The target is a response regulator receiver domain-containing protein from Alphaproteobacteria.

Target sequence: MTIEILYVDDEPDLREVATIALEIDPELHVRACGSGAEALAILETWTPDLVLLDMMMPDMDGPTTHSEIRRRFGSRVPIVYITARAQEHERQHLMSLGALGVIAKPFDAMTLATQVHELVDRV

Starting binder: GMAKKRKRFLKLLRKIVKELQAEGKDLAGPTDFEAVFQYVDDFTDDQLNFLLAHHEKFMSQGDPNGAQKFVRFLVKALRIANA

Modelled complex:
């Protein structure tokens, strides 16, 4: 049984590196997409165990995507933000919006799977 | 310690790059693989442990492009970490 992850980020290199880094762990399976709109389309037919959500994306940013996920699909899918703005008050704000957690950018690809496991264990 | 782990990883990386060059395969994108060698001094112990523990997953999965994928991953991961 694998942990299914949706990684949402508009930067192709980040999607590639995160997917590889996470899938080194055989318990993790990653689908990646380049926009909030694409994430919403994927969620119509596939329910991940976790969404890793980029904060800053063109057109539909992380918080807007988060709001649309909750509106369309409810609150059962945990959302973790990935953001360069991860100071304590910013983390507390995202947590108040219903995030499971926050991963700071730039992320360390070599410890990313460990961070994800720690966050999933909270659920 | 770390000096031995770093030397071991450099030896591994030189072997991989030499094999890729001999096979005529593309190395990682626009980022020069020589830059990877410059970053090795900056790797933390945790990063070296990860790379030494998991590099074989790239090579031993039967993928003929596994070594190339490993170098590409490493170059991109370093650019991300140092952005």
């Amino acid at each position: 049984m694998t942990i299914e992850i949706l990684y949402v980020d508009d930067e192709p290199d980040l999607r590639e590196v995160a997917t590889i880094a996470l899938e080194i762990d055989p318990e993790l399976h990653v689908r990646a997409c380049g926009s909030g709109a694409e994430a919403l389309a994927i969620l119509e037919t596939w329910t991940p165990d976790l969404v890793l959500l980029d904060m800053m994306m063109p057109d539909m940013d992380g918080p807007t995507t988060h709001s649309e996920i909750r509106r369309r699909f409810g609150s059962r899918v945990p959302i973790v933000y990935i953001t360069a703005r991860a100071q304590e008050h910013e983390r507390q704000h995202l947590m108040s919006l219903g995030a499971l957690g926050v991963i700071a950018k730039p992320f360390d690809a070599m410890t990313l799977a460990t961070q994800v496991h720690e966050l999933v264990d909270r659920v | 310690g770390m000096a031995k782990k770093r030397k071991r990883f450099l030896k591994l990386l030189r072997k991989i790059v030499k094999e890729l060059q001999a096979e005529g395969k593309d190395l990682a994108g626009p980022t020069d693989f020589e830059a990877v060698f410059q970053y090795v001094d900056d790797f933390t112990d945790d990063q070296l442990n990860f790379l030494l523990a998991h590099h074989e997953k790239f090579m031993s999965q039967g993928d003929p492009n596994g070594a190339q994928k490993f170098v590409r991953f490493l170059v991109k991961a370093l650019r991300i970490a140092n952005a």

All structures and outcomes below come from computation, and none has been measured experimentally.

Round 1 applies G1->S/D46->G to the starting binder, and the variant ranks better. Neither position, one at the N terminus and one in helix 3, makes a lasting contact before or after. Elsewhere, binder I80 gains target F107 while binder F73 loses target A109. These changes do not clearly explain the gain, and neither swap can be credited alone. Both are carried forward.

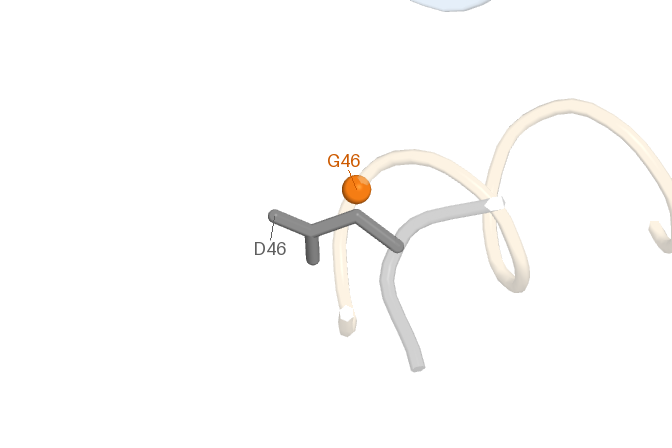
D46->G is shown with the old side chain in gray and the new residue in orange; target residues, blue in close-ups, are too distant to appear here. In every panel, a dashed line is a polar contact in that particular model; the discussion ignores those that don't recur across predictions.

Round 2 tries G46->T, which is predicted to be neutral. Unlike glycine, the threonine reaches the target, resting against loop residue T111. The added contact brings no evident advantage, and G46 stays.

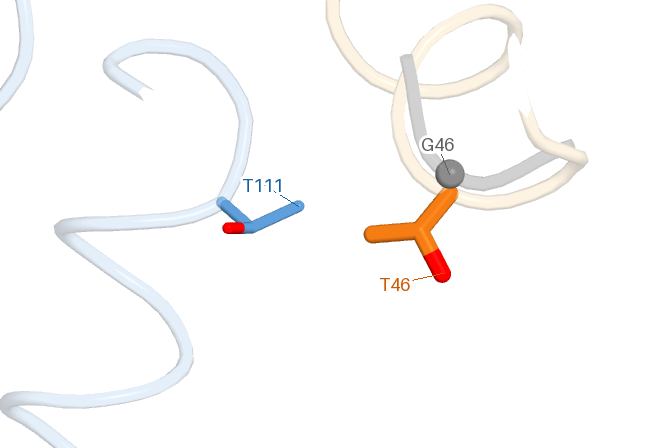
G46->T is shown beside target T111.

In round 3, Q47->I/R72->K greatly reduces predicted binding. In the best design so far, binder Q47 hydrogen-bonds to target D108 and lies against D108 and M110, while binder R72 forms a salt bridge with target E16. The variant cannot be placed reliably on the target. Isoleucine cannot make that hydrogen bond, whereas lysine keeps the charge, so position 47 is the likelier cause, though the pair does not isolate it. Both swaps are dropped.

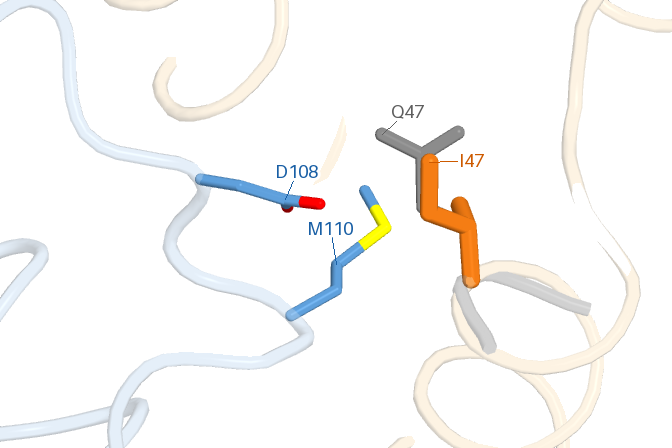
Q47->I is laid onto the earlier design's pose, near target D108 and M110.

Round 4 makes A81->V in helix 4, and it underperforms in silico. Both side chains only graze target P106 and F107. With valine, neighboring binder I80 trades F107 for P106, and binder R72 loses its salt bridge to target E16. The extra bulk may nudge the helix out of position, and A81 is retained.

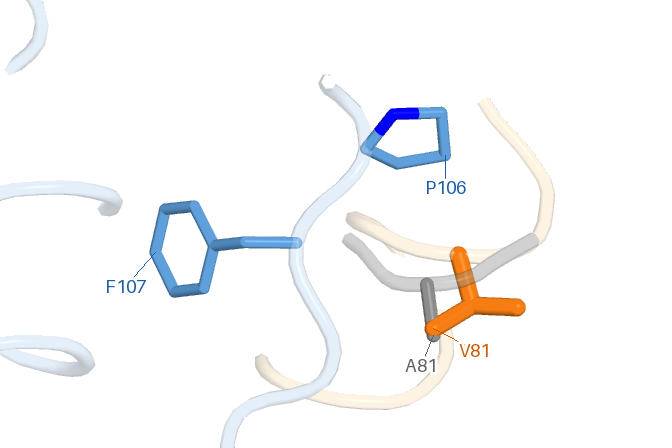
A81->V is shown with target P106 and F107.

Round 5 introduces L52->I in helix 3, and predicted binding is improved. Neither isomer holds a contact with the target, so the effect is probably indirect. Binder F43 and F73 now meet target M110, and binder K57 moves its hydrogen bond from the backbone of target I24 to that of E23. Binder Q47 and F58 stop packing against target D108 and I24, respectively. The swap joins the best design so far.

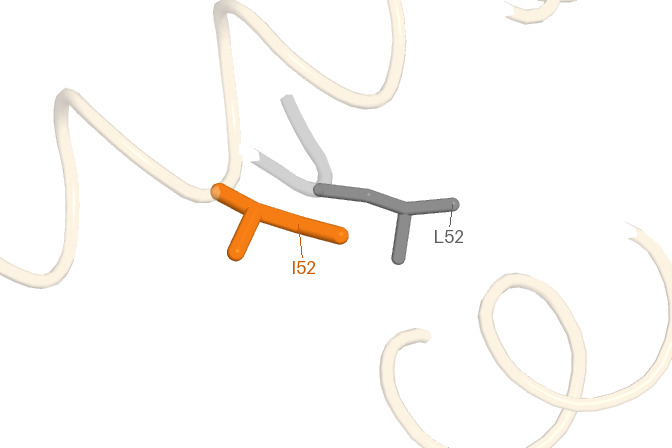
L52->I is shown with no target residue near enough to draw.

With F50->V in round 6, the design ranks far better. The phenylalanine in helix 3 spans target I24 and M110, whereas valine touches only M110. Binder A53 now reaches target I24 and binder H54 reaches target A21, although binder K57, F73 and K76 each give up some packing. A plausible reading is that the smaller side chain lets helix 3 settle closer to the target helix. V50 is carried forward.

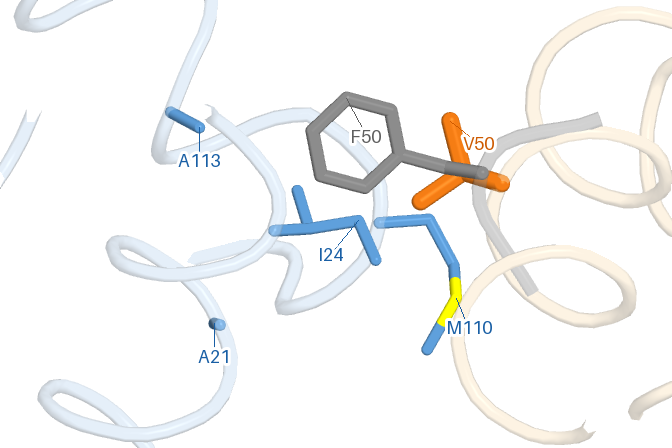
F50->V is shown among target A21, I24, M110 and A113.

Round 7 tests I80->W in helix 4, a swap predicted to be deleterious. Isoleucine fits against target L14, V17 and F107, and tryptophan keeps only L14. Binder F73 also loses target A109, and binder K76 loses target V17. The indole appears too bulky for this hydrophobic patch, and I80 stays.

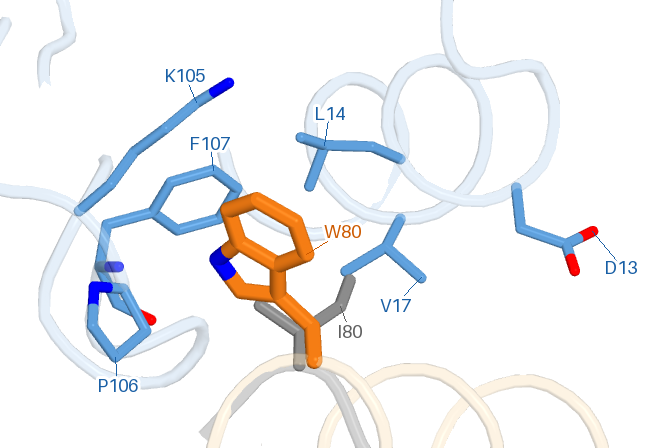
I80->W is shown with nearby target residues, including L14, V17 and F107.

In round 8, F73->V underperforms by a wide margin in silico. From helix 4, the phenylalanine links target V17 and I20 in the helix to A109 and M110 in the loop. Valine reaches only the helix, at E16, V17 and I20, and the binder shifts. Binder F43 and Q47 let go of the target loop, while V50 and H54 pick up target E23. The ring seems necessary for holding both sides of the site together, and it is kept.

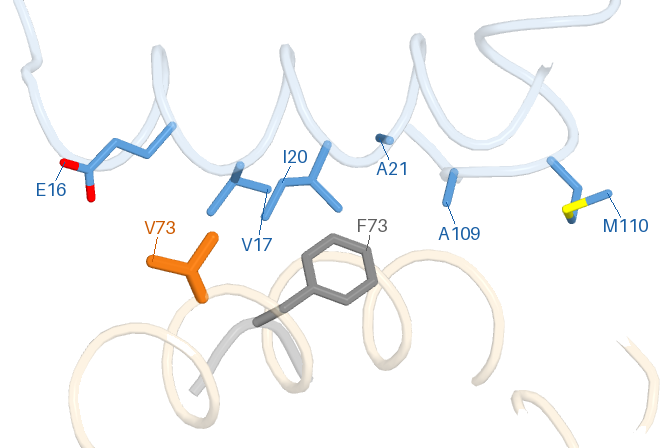
F73->V is shown with target E16, V17, I20, A21, A109 and M110.

Round 9 brings F58->I to helix 3 and ranks worse. Phenylalanine leans on target I20, but isoleucine finds no stable partner. Binder H54 also loses target I20 and A21, and binder A53 loses target I24, suggesting that the ring helps seat this stretch of helix. The swap is discarded.

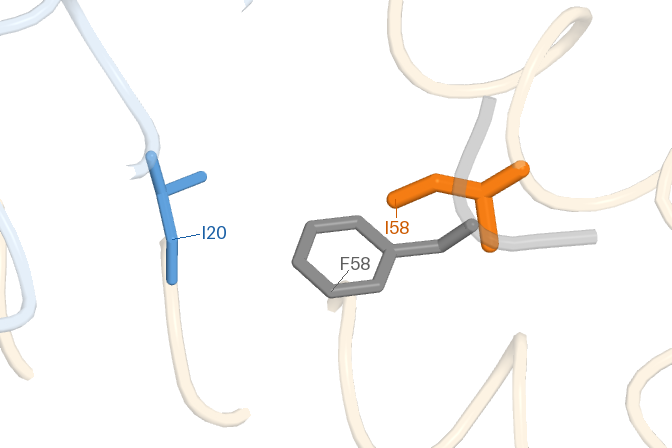
F58->I is shown next to target I20.

Round 10 combines A77->I/I80->R, and predicted binding is sharply reduced. Binder A77 only skims target V17, A109 and M110, while binder I80 covers the patch around target L14. No dependable binding arrangement emerges for the variant. Crowding at 77 or a charge on nonpolar surface at 80 could each be responsible, and neither swap is kept.

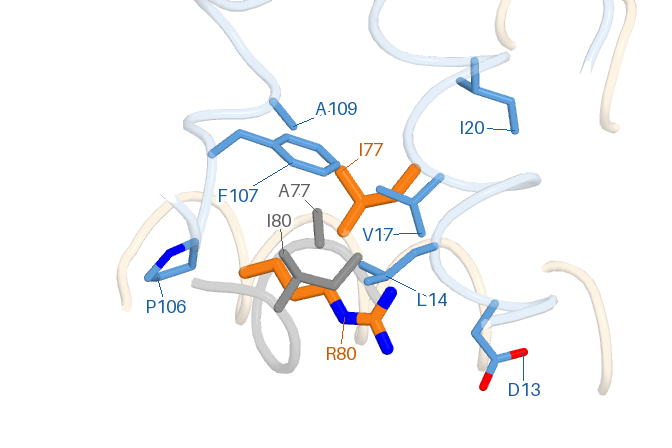
A77->I/I80->R is shown with target residues including L14, V17, F107 and A109.

The pair in round 11, F73->W/K76->E, is predicted to be strongly deleterious. Binder K76 forms salt bridges with target D13 and E16, so glutamate would probably be repelled there. Tryptophan may also overfill the space between target helix and loop that F73 occupies. The modelled complex is too uncertain to separate these explanations, and both swaps are dropped.

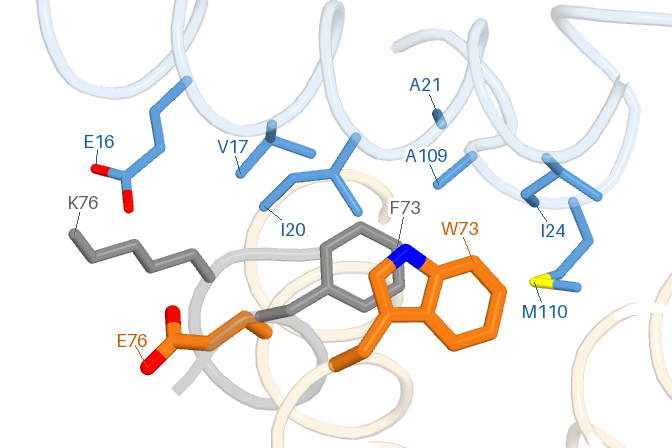
F73->W/K76->E is shown with target residues including E16, V17, I20 and M110.

Round 12 tries L51->F/F73->Y, which ranks far worse. Binder position 51 touches target M110 with either side chain. Tyrosine keeps target V17, I20 and M110 but loses A109, while binder H54 loses target I20 and A21. A hydroxyl in nonpolar surroundings or added bulk at 51 could be costly, though the contacts hardly account for so large a drop. The best design so far stands.

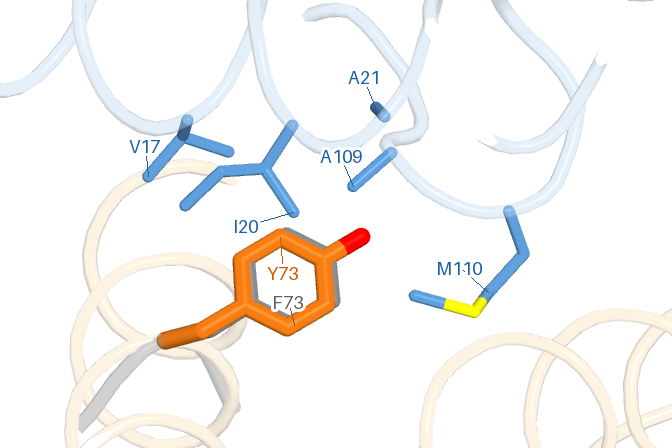
F73->Y is shown among target V17, I20, A21, A109 and M110.

In round 13, I80->D greatly reduces predicted binding. The variant has no well-defined placement on the target. Aspartate removes the hydrocarbon that covers target L14, V17 and F107 and would put a negative charge near target D13, both likely penalties. I80 is retained.

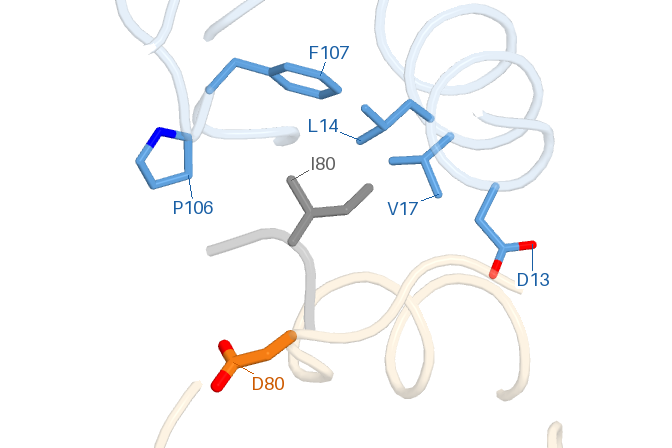
I80->D is laid onto the earlier design's pose, with target D13, L14, V17, P106 and F107.

Round 14 pairs F73->L/I80->E and underperforms heavily in silico. Again there is no trustworthy complex to inspect. Leucine may lack the ring's reach from target V17 to M110, and glutamate probably shares aspartate's mismatch with the hydrophobic patch. Their separate costs are unknown, and neither is adopted.

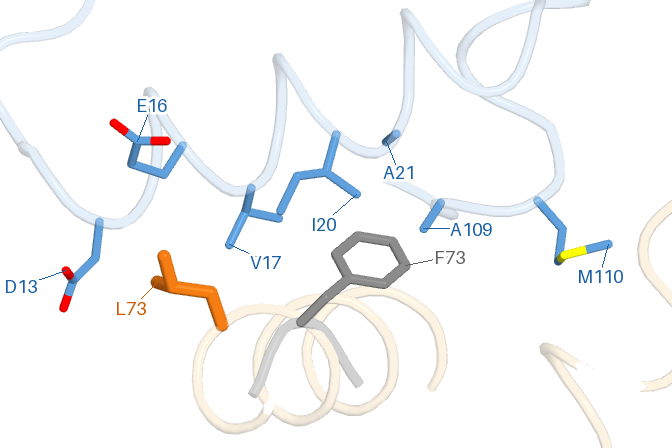
F73->L is shown with target residues including V17, I20, A109 and M110.

Round 15 makes Q47->R/V50->T, leaving predicted binding essentially unchanged. Arginine replaces the hydrogen bond to target D108 with a salt bridge, keeps M110 and adds T111. Threonine, similar in shape to valine, still touches target M110. Each seems to preserve its predecessor's role, although opposing effects could be cancelling. Q47 and V50 stay.

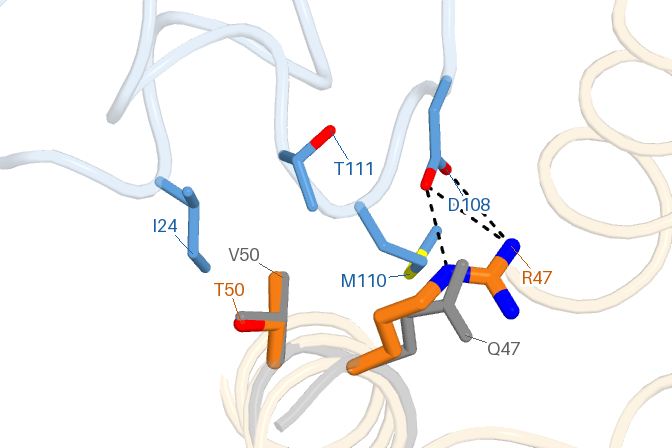
Q47->R/V50->T is shown with target I24, D108, M110 and T111.

In round 16, H54->S/I80->Y ranks far worse. Histidine covers target I20, A21 and I24, while serine reaches only I24. Tyrosine keeps target L14 and F107 but exchanges V17 for P106, and binder K76 loses target V17 too. Thinner packing from helix 3 and an oversized ring at 80 may both contribute, and neither swap is kept.

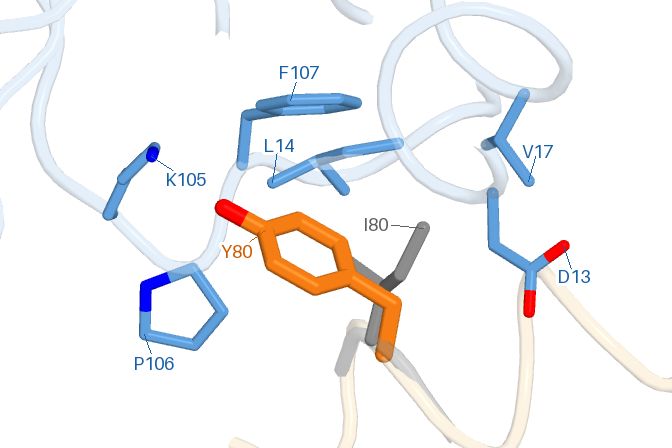
I80->Y is shown with target residues including L14, V17, P106 and F107.

The best design overall is the one from round 6, which carries G1->S/D46->G/F50->V/L52->I and ranks far better than the start.

Final binder: SMAKKRKRFLKLLRKIVKELQAEGKDLAGPTDFEAVFQYVDDFTDGQLNVLIAHHEKFMSQGDPNGAQKFVRFLVKALRIANA

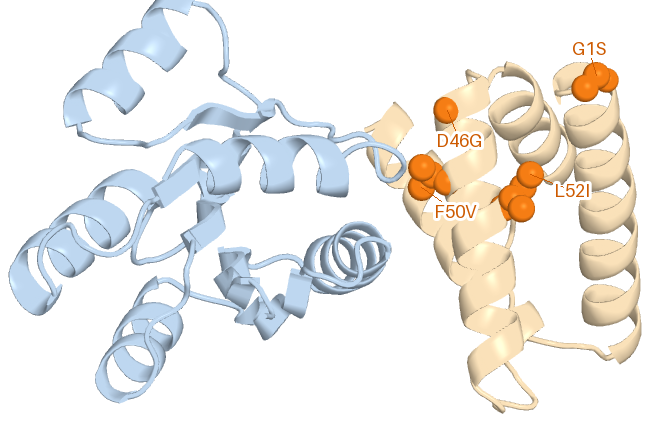
The final complex is shown with the target in pale blue, the binder in pale orange and the side chains that differ from the start as orange spheres.

The predictions favor a binder that covers the nonpolar surface between the target's helix (L14, V17, I20, A21, I24) and its loop (F107, A109, M110). On binder helix 4, that means phenylalanine at 73 to span both sides and isoleucine at 80 to fit against target L14, V17 and F107. On binder helix 3, they favor a small branched residue at 50, isoleucine at 52 and phenylalanine at 58, with L51 and H54 adding packing.

At the polar edges, the favored design pairs binder K76 with target D13 and E16 and offers target D108 a hydrogen-bond donor from position 47, though neither position is tested alone. The predictions argue against a bulky ring at 50, a small side chain at 73, charge or a large aromatic at 80, isoleucine at 58 and valine at 81. Overall they reward fit more than size, since the largest predicted gain comes from making a side chain smaller.